A nanobody against a DUF5615 domain-containing protein

The binder, a nanobody of 113 residues, covered a largely helical surface on a DUF5615 domain-containing protein from a Pyrinomonadaceae bacterium. Arginines shared this surface with a tyrosine and a run of mostly nonpolar side chains.

Target sequence: MKKKILLDHCLDWRLERYLPGHKVVTALDMGWDKVKNGALLSLAEGESFEVFITADQNLQYQQNLSGRTISIIVLVTQRNVLASLIPLAPKVLLTLETIQPGELVEVSA

Starting nanobody: QVQLQESGGGLVQAGGSLRLSCAASGNPRDIEDMGWYRQAPGKEREFVAAIDVDDNTDYADSVKGRFTISRDNAKNTVYLQMNSLKPEDTAVYYCASGPWEYWGQGTQVTVSS

Co-folded model of the target and the binder:
Amino acid sequence: MKKKILLDHCLDWRLERYLPGHKVVTALDMGWDKVKNGALLSLAEGESFEVFITADQNLQYQQNLSGRTISIIVLVTQRNVLASLIPLAPKVLLTLETIQPGELVEVSA
Amino acid sequence: QVQLQESGGGLVQAGGSLRLSCAASGNPRDIEDMGWYRQAPGKEREFVAAIDVDDNTDYADSVKGRFTISRDNAKNTVYLQMNSLKPEDTAVYYCASGPWEYWGQGTQVTVSS
């Protein structure tokens, strides 16, 4: 099922090449690269984004996700470089098929 | 469009080494990210190593410290140096280029005990 996905600005934008079948927009392209956490999620929901993909593993401890319509996928890697994100893409695609509104799922190798 | 040709496979004893090569031709944008995957009989194709456009690399946990991916951009060739080979490394090794739309025909690596 096609999702509208917001990609955190700290992630390499070329990751979208590995997420076929979805609409991927970066926080940078939206002009939201300086917007933090809860405000970012609220902006994303206002633009009908369904999923936020980030490498910020602390997001779940900093934000109350109760009642949110946007879902979160946290990429867990040792390094935040494209080569390390590429092998996570198949698990991200599988997670996108099952993730529910307001849910946070960690994806790791 | 992209063409990928693997070479360097063969039979080697456990503890040995092999160097695989993948010669790439085609649109430069489509060969910026390159990777190696492998598939053993009856198993799914699995990730081995990747090198991105900035020459950052990453590896599957099962091969870290033993395998090294590298690239010669002048020759459009990606290499996989495989050291300390184990029987479980036996597979057909495939070169892939981005975003994993193009694949080579594969080269057989067989590691005997």

Residues are numbered sequentially along each chain, without an antibody numbering scheme. The target offered R14, R17 and Y18 on one helical stretch, L82, A83, S84, I86 and P87 on another, and R79 and V81 in a loop. All structures and binding changes described here were computed, and none was measured in the laboratory. Each mutant was made from the current lead, initially the starting nanobody, and compared with it.

1. The first swap was D52I, in the binder's CDR2. The aspartate had rested against target L82 and A83 and hydrogen-bonded to their backbone. As a result of D52I, much affinity was predicted to be lost. No reliable complex emerged, perhaps because isoleucine could supply nonpolar contact but no side-chain hydrogen bond.

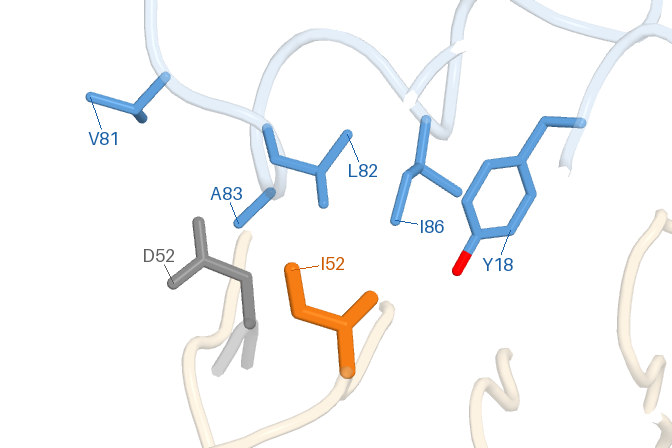
D52I near target Y18, V81, L82, A83 and I86, with the old side chain gray, the new one orange and target residues blue. Here and below, any dashes link polar atoms that lie close in one sampled model; some don't hold up in repeat predictions, and the text doesn't count them.

2. V53E and T57S came together in CDR2. V53 had leaned on target R14, and the backbone of T57 had hydrogen-bonded to target R79. For this mutant, binding was expected to be stronger than the current lead's, and both swaps were carried forward. E53 still touched R14 and added salt bridges to R14 and R17. S57 kept the backbone bond, while binder D52 lost its bond to L82. Charge pairing was a plausible explanation, though neither swap was tested alone.

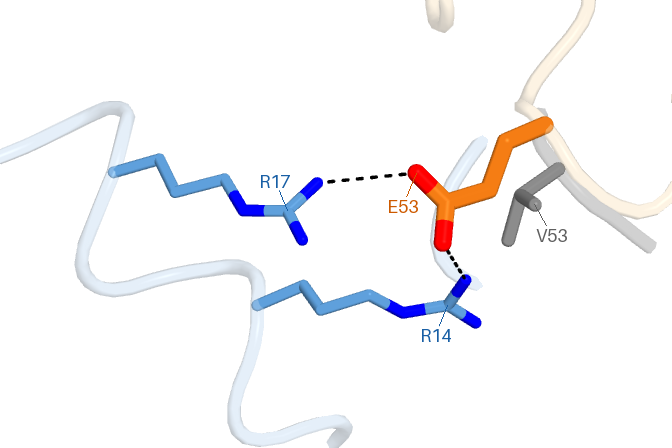
V53E beside target R14 and R17.

3. D54E in CDR2 accompanied P99H in CDR3. D54 had formed a salt bridge with target R14, and P99 had lain against target R17 and Y18. In predicted binding, the pair was a large step backward. The mutant could not be placed with confidence, and either the longer acid or the loss of the rigid proline might have been responsible.

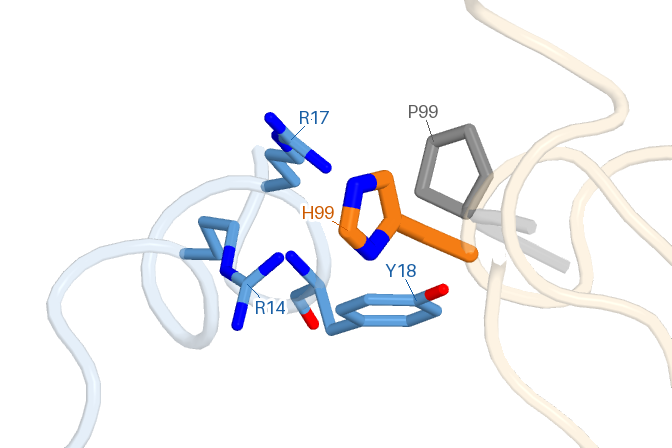
P99H, laid onto the earlier design's pose, near target R14, R17 and Y18.

4. The next mutant combined D52Y with G98L in CDR3. D52 had retained its contact with target L82 and A83 and its bond to the A83 backbone, while G98 had only grazed target Y18. With these swaps, modelled affinity fell sharply. The pose was uncertain, but losing the aspartate was again a reasonable suspect.

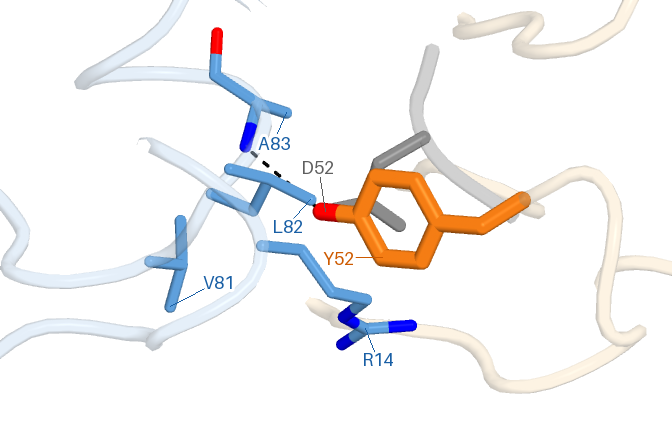
D52Y near target R14, V81, L82 and A83.

5. D52E and P99S altered the binder's contacts with target L82 and A83 and with target R17 and Y18, respectively. Binding was expected to be far weaker than the current lead's, and no dependable pose was found. Keeping a negative charge at 52 was not enough here, although the proline swap clouded the comparison.

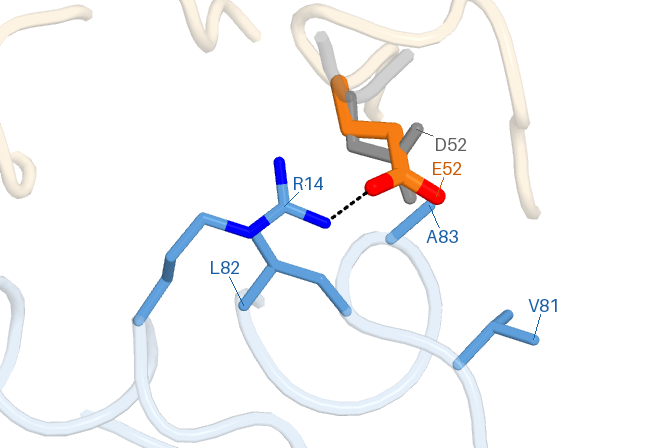
D52E near target R14, V81, L82 and A83.

6. D52W alone put the largest side chain in place of the aspartate bonded to the backbone of target A83. In predicted binding, it was a major setback. The mutant had no convincing placement, and an indole ring may have been unable either to fit there or to reproduce that bond.

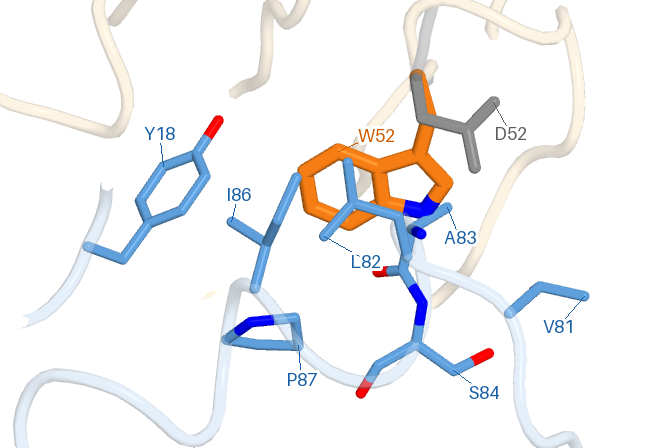
D52W, laid onto the earlier design's pose, near target Y18, V81, L82, A83, S84, I86 and P87.

7. D52E was paired with D54N, lengthening the acid beside target L82 and A83 and neutralizing the one bridged to target R14. As a result, a great deal of computed affinity was lost. Without a trustworthy structure, a misplaced carboxylate at 52 and a missing charge at 54 both remained possible causes.

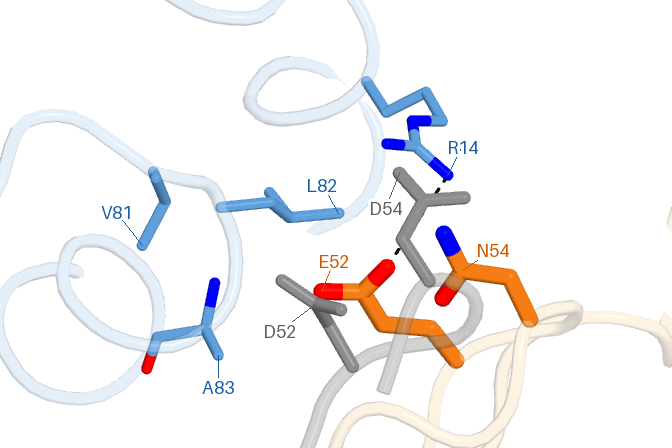
D52E and D54N near target R14, V81, L82 and A83.

8. D52P introduced a ring where the aspartate had met target L82 and A83. For this mutant, binding was expected to be much weaker than the current lead's, and its position on the target was unresolved. Proline lacked a hydrogen-bonding side chain and might also have distorted CDR2.

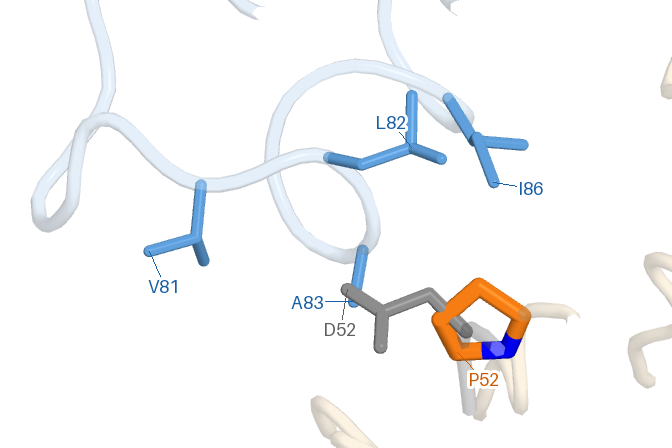
D52P near target V81, L82, A83 and I86.

9. S57L changed the CDR2 residue whose backbone had bonded to target R79. In terms of predicted binding, it was a long step backward, with no credible pose. Leucine could in principle make the same backbone bond, so the known contact did not explain the loss. Since threonine and serine had both been accommodated, a small polar side chain may have suited the loop.

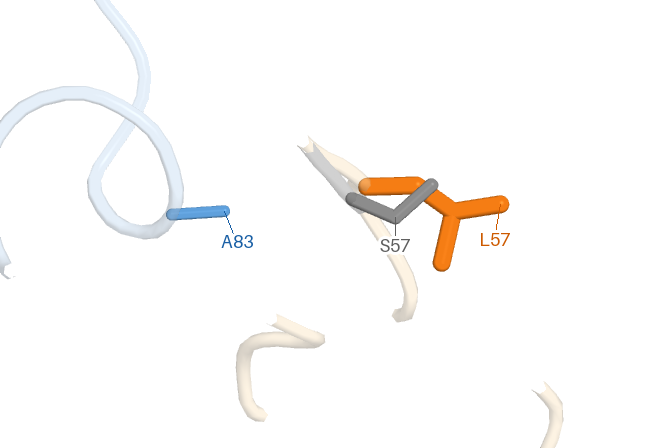
S57L near target A83.

10. G98F and W100V were made together in CDR3. G98 had scarcely reached target Y18, whereas W100 had lain against target Y18 and I86. As a result of the pair, predicted affinity was gained, and this mutant became the current lead. F98 now sat against Y18 and I86, and V100 made no lasting target contact. The aromatic role had apparently passed to a better-placed position, although the two contributions could not be separated.

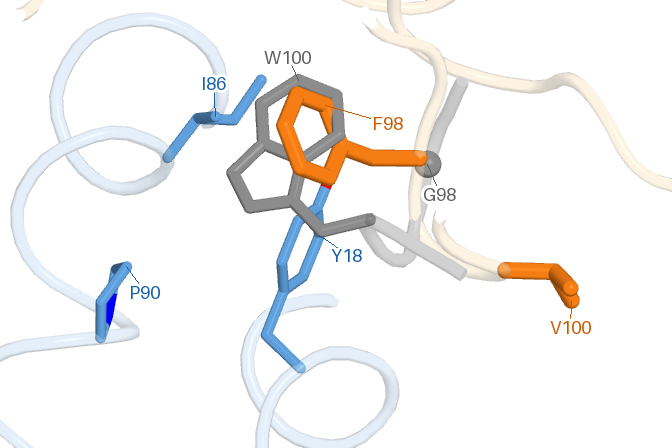
G98F and W100V near target Y18, I86 and P90.

11. D54W and N56F brought aromatic rings into CDR2, where D54 had paired with target R14 and N56 had touched target V81. Binding was expected to be far weaker than the current lead's. No reliable arrangement was found, and the lost charge, the added bulk or both could have been the cause.

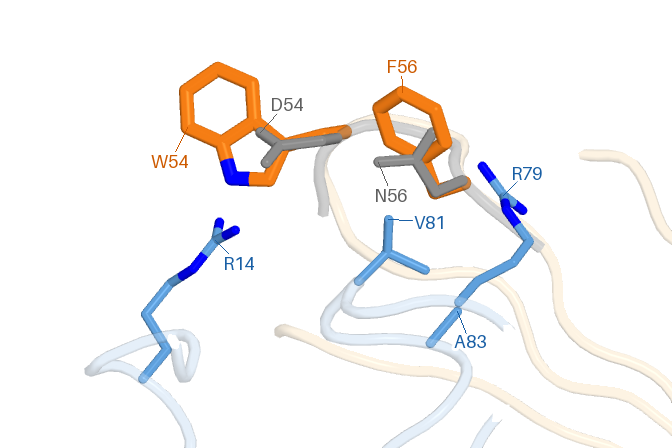
D54W and N56F, laid onto the earlier design's pose, near target R14, R79, V81 and A83.

12. D52T and N56D replaced the binder residues beside target L82 and A83 and beside target V81, respectively. In modelled binding, the mutant fell far behind the current lead. T52 still touched L82 and A83 but lacked the bond to the A83 backbone. D56 traded V81 for a salt bridge with target R79, and binder E53 no longer lay snugly against R14. The new bridge apparently could not offset what was lost.

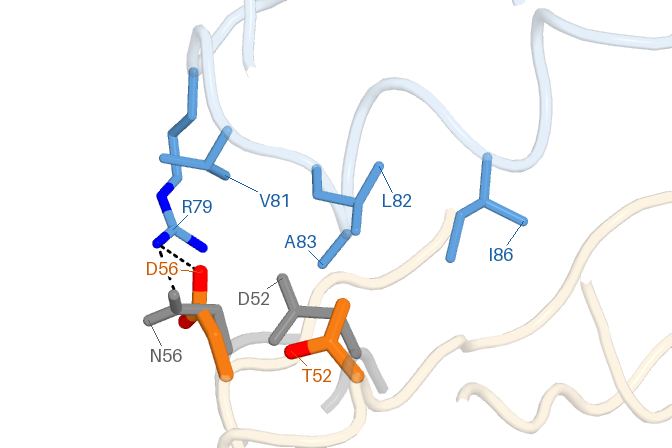
D52T and N56D near target R79, V81, L82, A83 and I86.

13. D33S in CDR1 was combined with D54E. D33 had hydrogen-bonded to target Y18 and touched target I86, while D54 had bridged to target R14. With these swaps, predicted affinity dropped steeply. S33 kept the Y18 bond but lost I86. E54 kept the salt bridge and lay against R14, but also approached the like charge of target D12. Either the lost contact or the repulsion might have mattered.

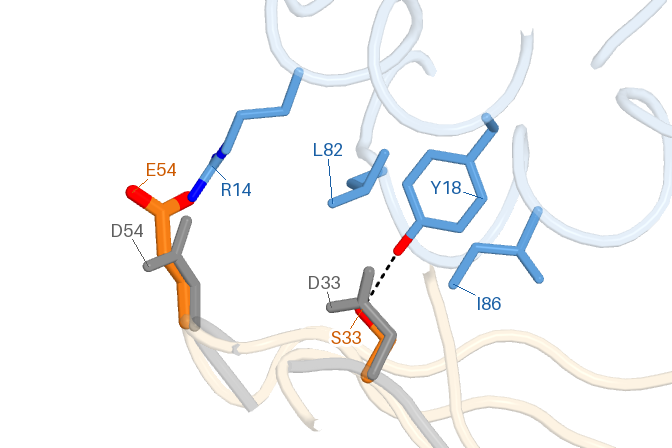
D33S and D54E near target R14, Y18, L82 and I86.

14. D58A shortened a CDR2 residue that had touched target A83 and S84 and hydrogen-bonded to S84. For this mutant, binding was expected to be stronger than the current lead's, and the swap was kept. A58 preserved contact with both residues without the hydrogen bond. That bond had probably not repaid the cost of partly shielding a carboxylate from water.

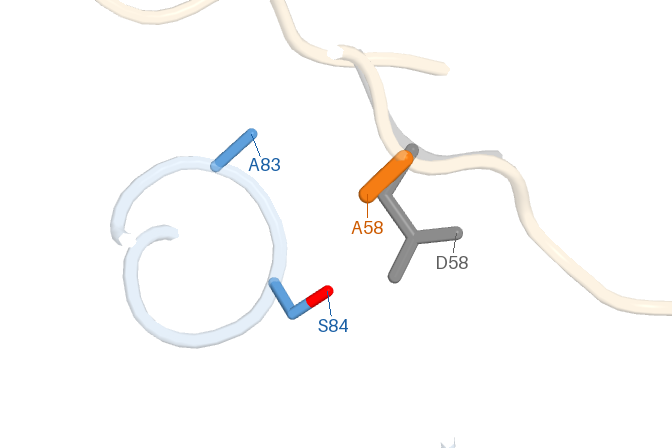
D58A beside target A83 and S84.

15. D33E lengthened the CDR1 acid that had bonded to target Y18 and touched target I86. In predicted binding, it was a large step backward, and no well-defined complex emerged. Because the charge was unchanged, the site seemed sensitive to side-chain length, which also fitted the result with the shorter serine.

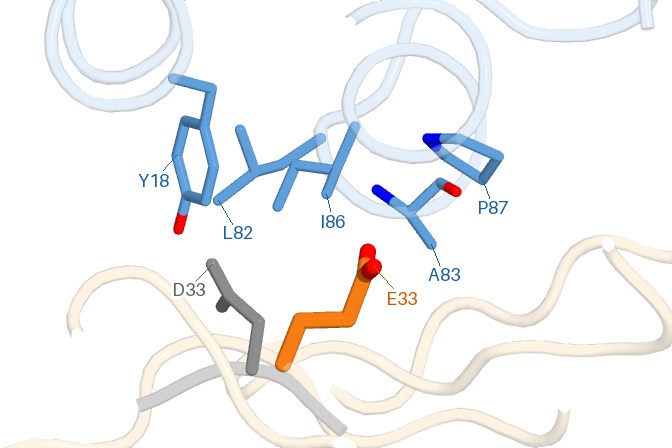
D33E near target Y18, L82, A83, I86 and P87.

16. D52I was combined with P99Y, replacing the aspartate at target L82 and A83 and the proline at target R17 and Y18. As a result, much of the computed affinity was lost, and the pose was uncertain. D52I alone had done as badly in the starting nanobody, so little could be inferred about the tyrosine.

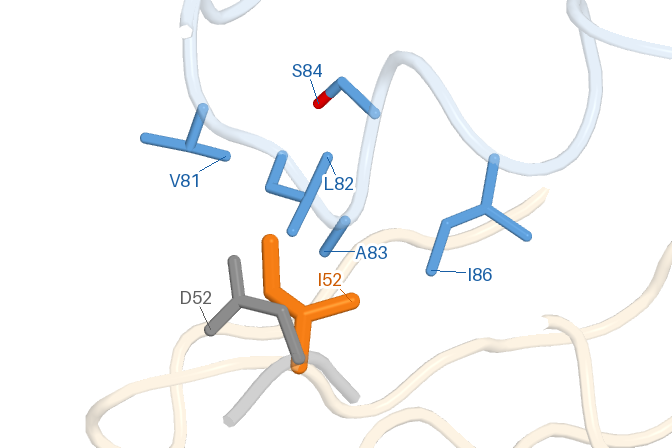
D52I, laid onto the earlier design's pose, near target V81, L82, A83, S84 and I86.

17. E53L and N56F made CDR2 more hydrophobic. E53 had formed salt bridges with target R14 and R17, and N56 had touched target V81. Binding was expected to be much weaker than the current lead's, with no dependable pose. Leucine could not pair with the arginines, but the starting valine had not either, so the phenylalanine might have shared the blame.

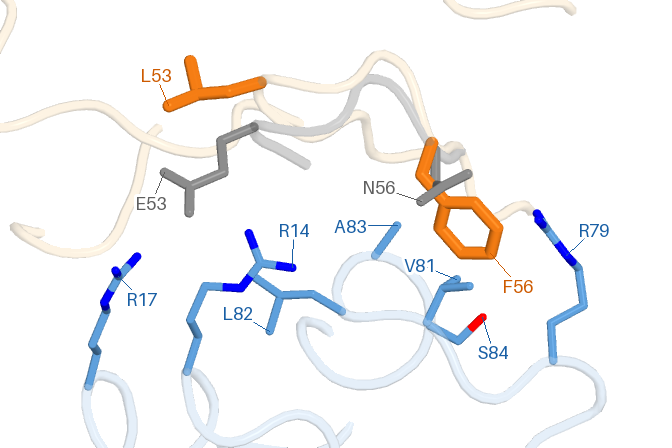
E53L and N56F, laid onto the earlier design's pose, near target R14, R17, R79, V81, L82, A83 and S84.

The best design overall was mutant 14, which carried V53E, T57S, D58A, G98F and W100V. It had a confidently modelled interface and was predicted to bind far better than the starting nanobody.

Final nanobody: QVQLQESGGGLVQAGGSLRLSCAASGNPRDIEDMGWYRQAPGKEREFVAAIDEDDNSAYADSVKGRFTISRDNAKNTVYLQMNSLKPEDTAVYYCASFPVEYWGQGTQVTVSS

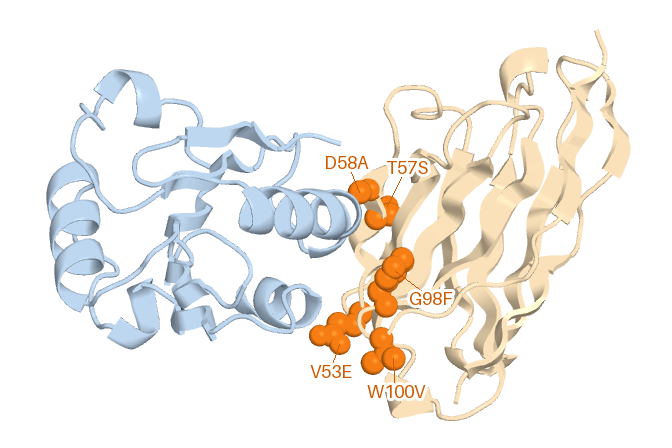
The whole final complex, with the target pale blue, the binder pale orange and side chains that differ from the start as orange spheres.

The predictions favored a binder that met target R14 and R17 with acids, supplied by E32, E53 and D54. They favored covering target Y18 and I86 with an aromatic ring at binder position 98, alongside P99 and with valine at 100. Short aspartates suited position 33, bonded to target Y18, and above all position 52, bonded to the backbone of target A83. Small side chains suited 57, whose backbone held target R79, and 58, where alanine was preferred to aspartate against target A83 and S84. Binder F47, A50, D61 and K64, which were never varied, completed the interface at target P87, I86 and Q78.

The predictions argued against replacing D52, lengthening D33 or putting leucine at 57. Every mutant that altered D54, N56 or P99 also fared badly, but each carried a second swap, so the case for keeping those residues was less direct.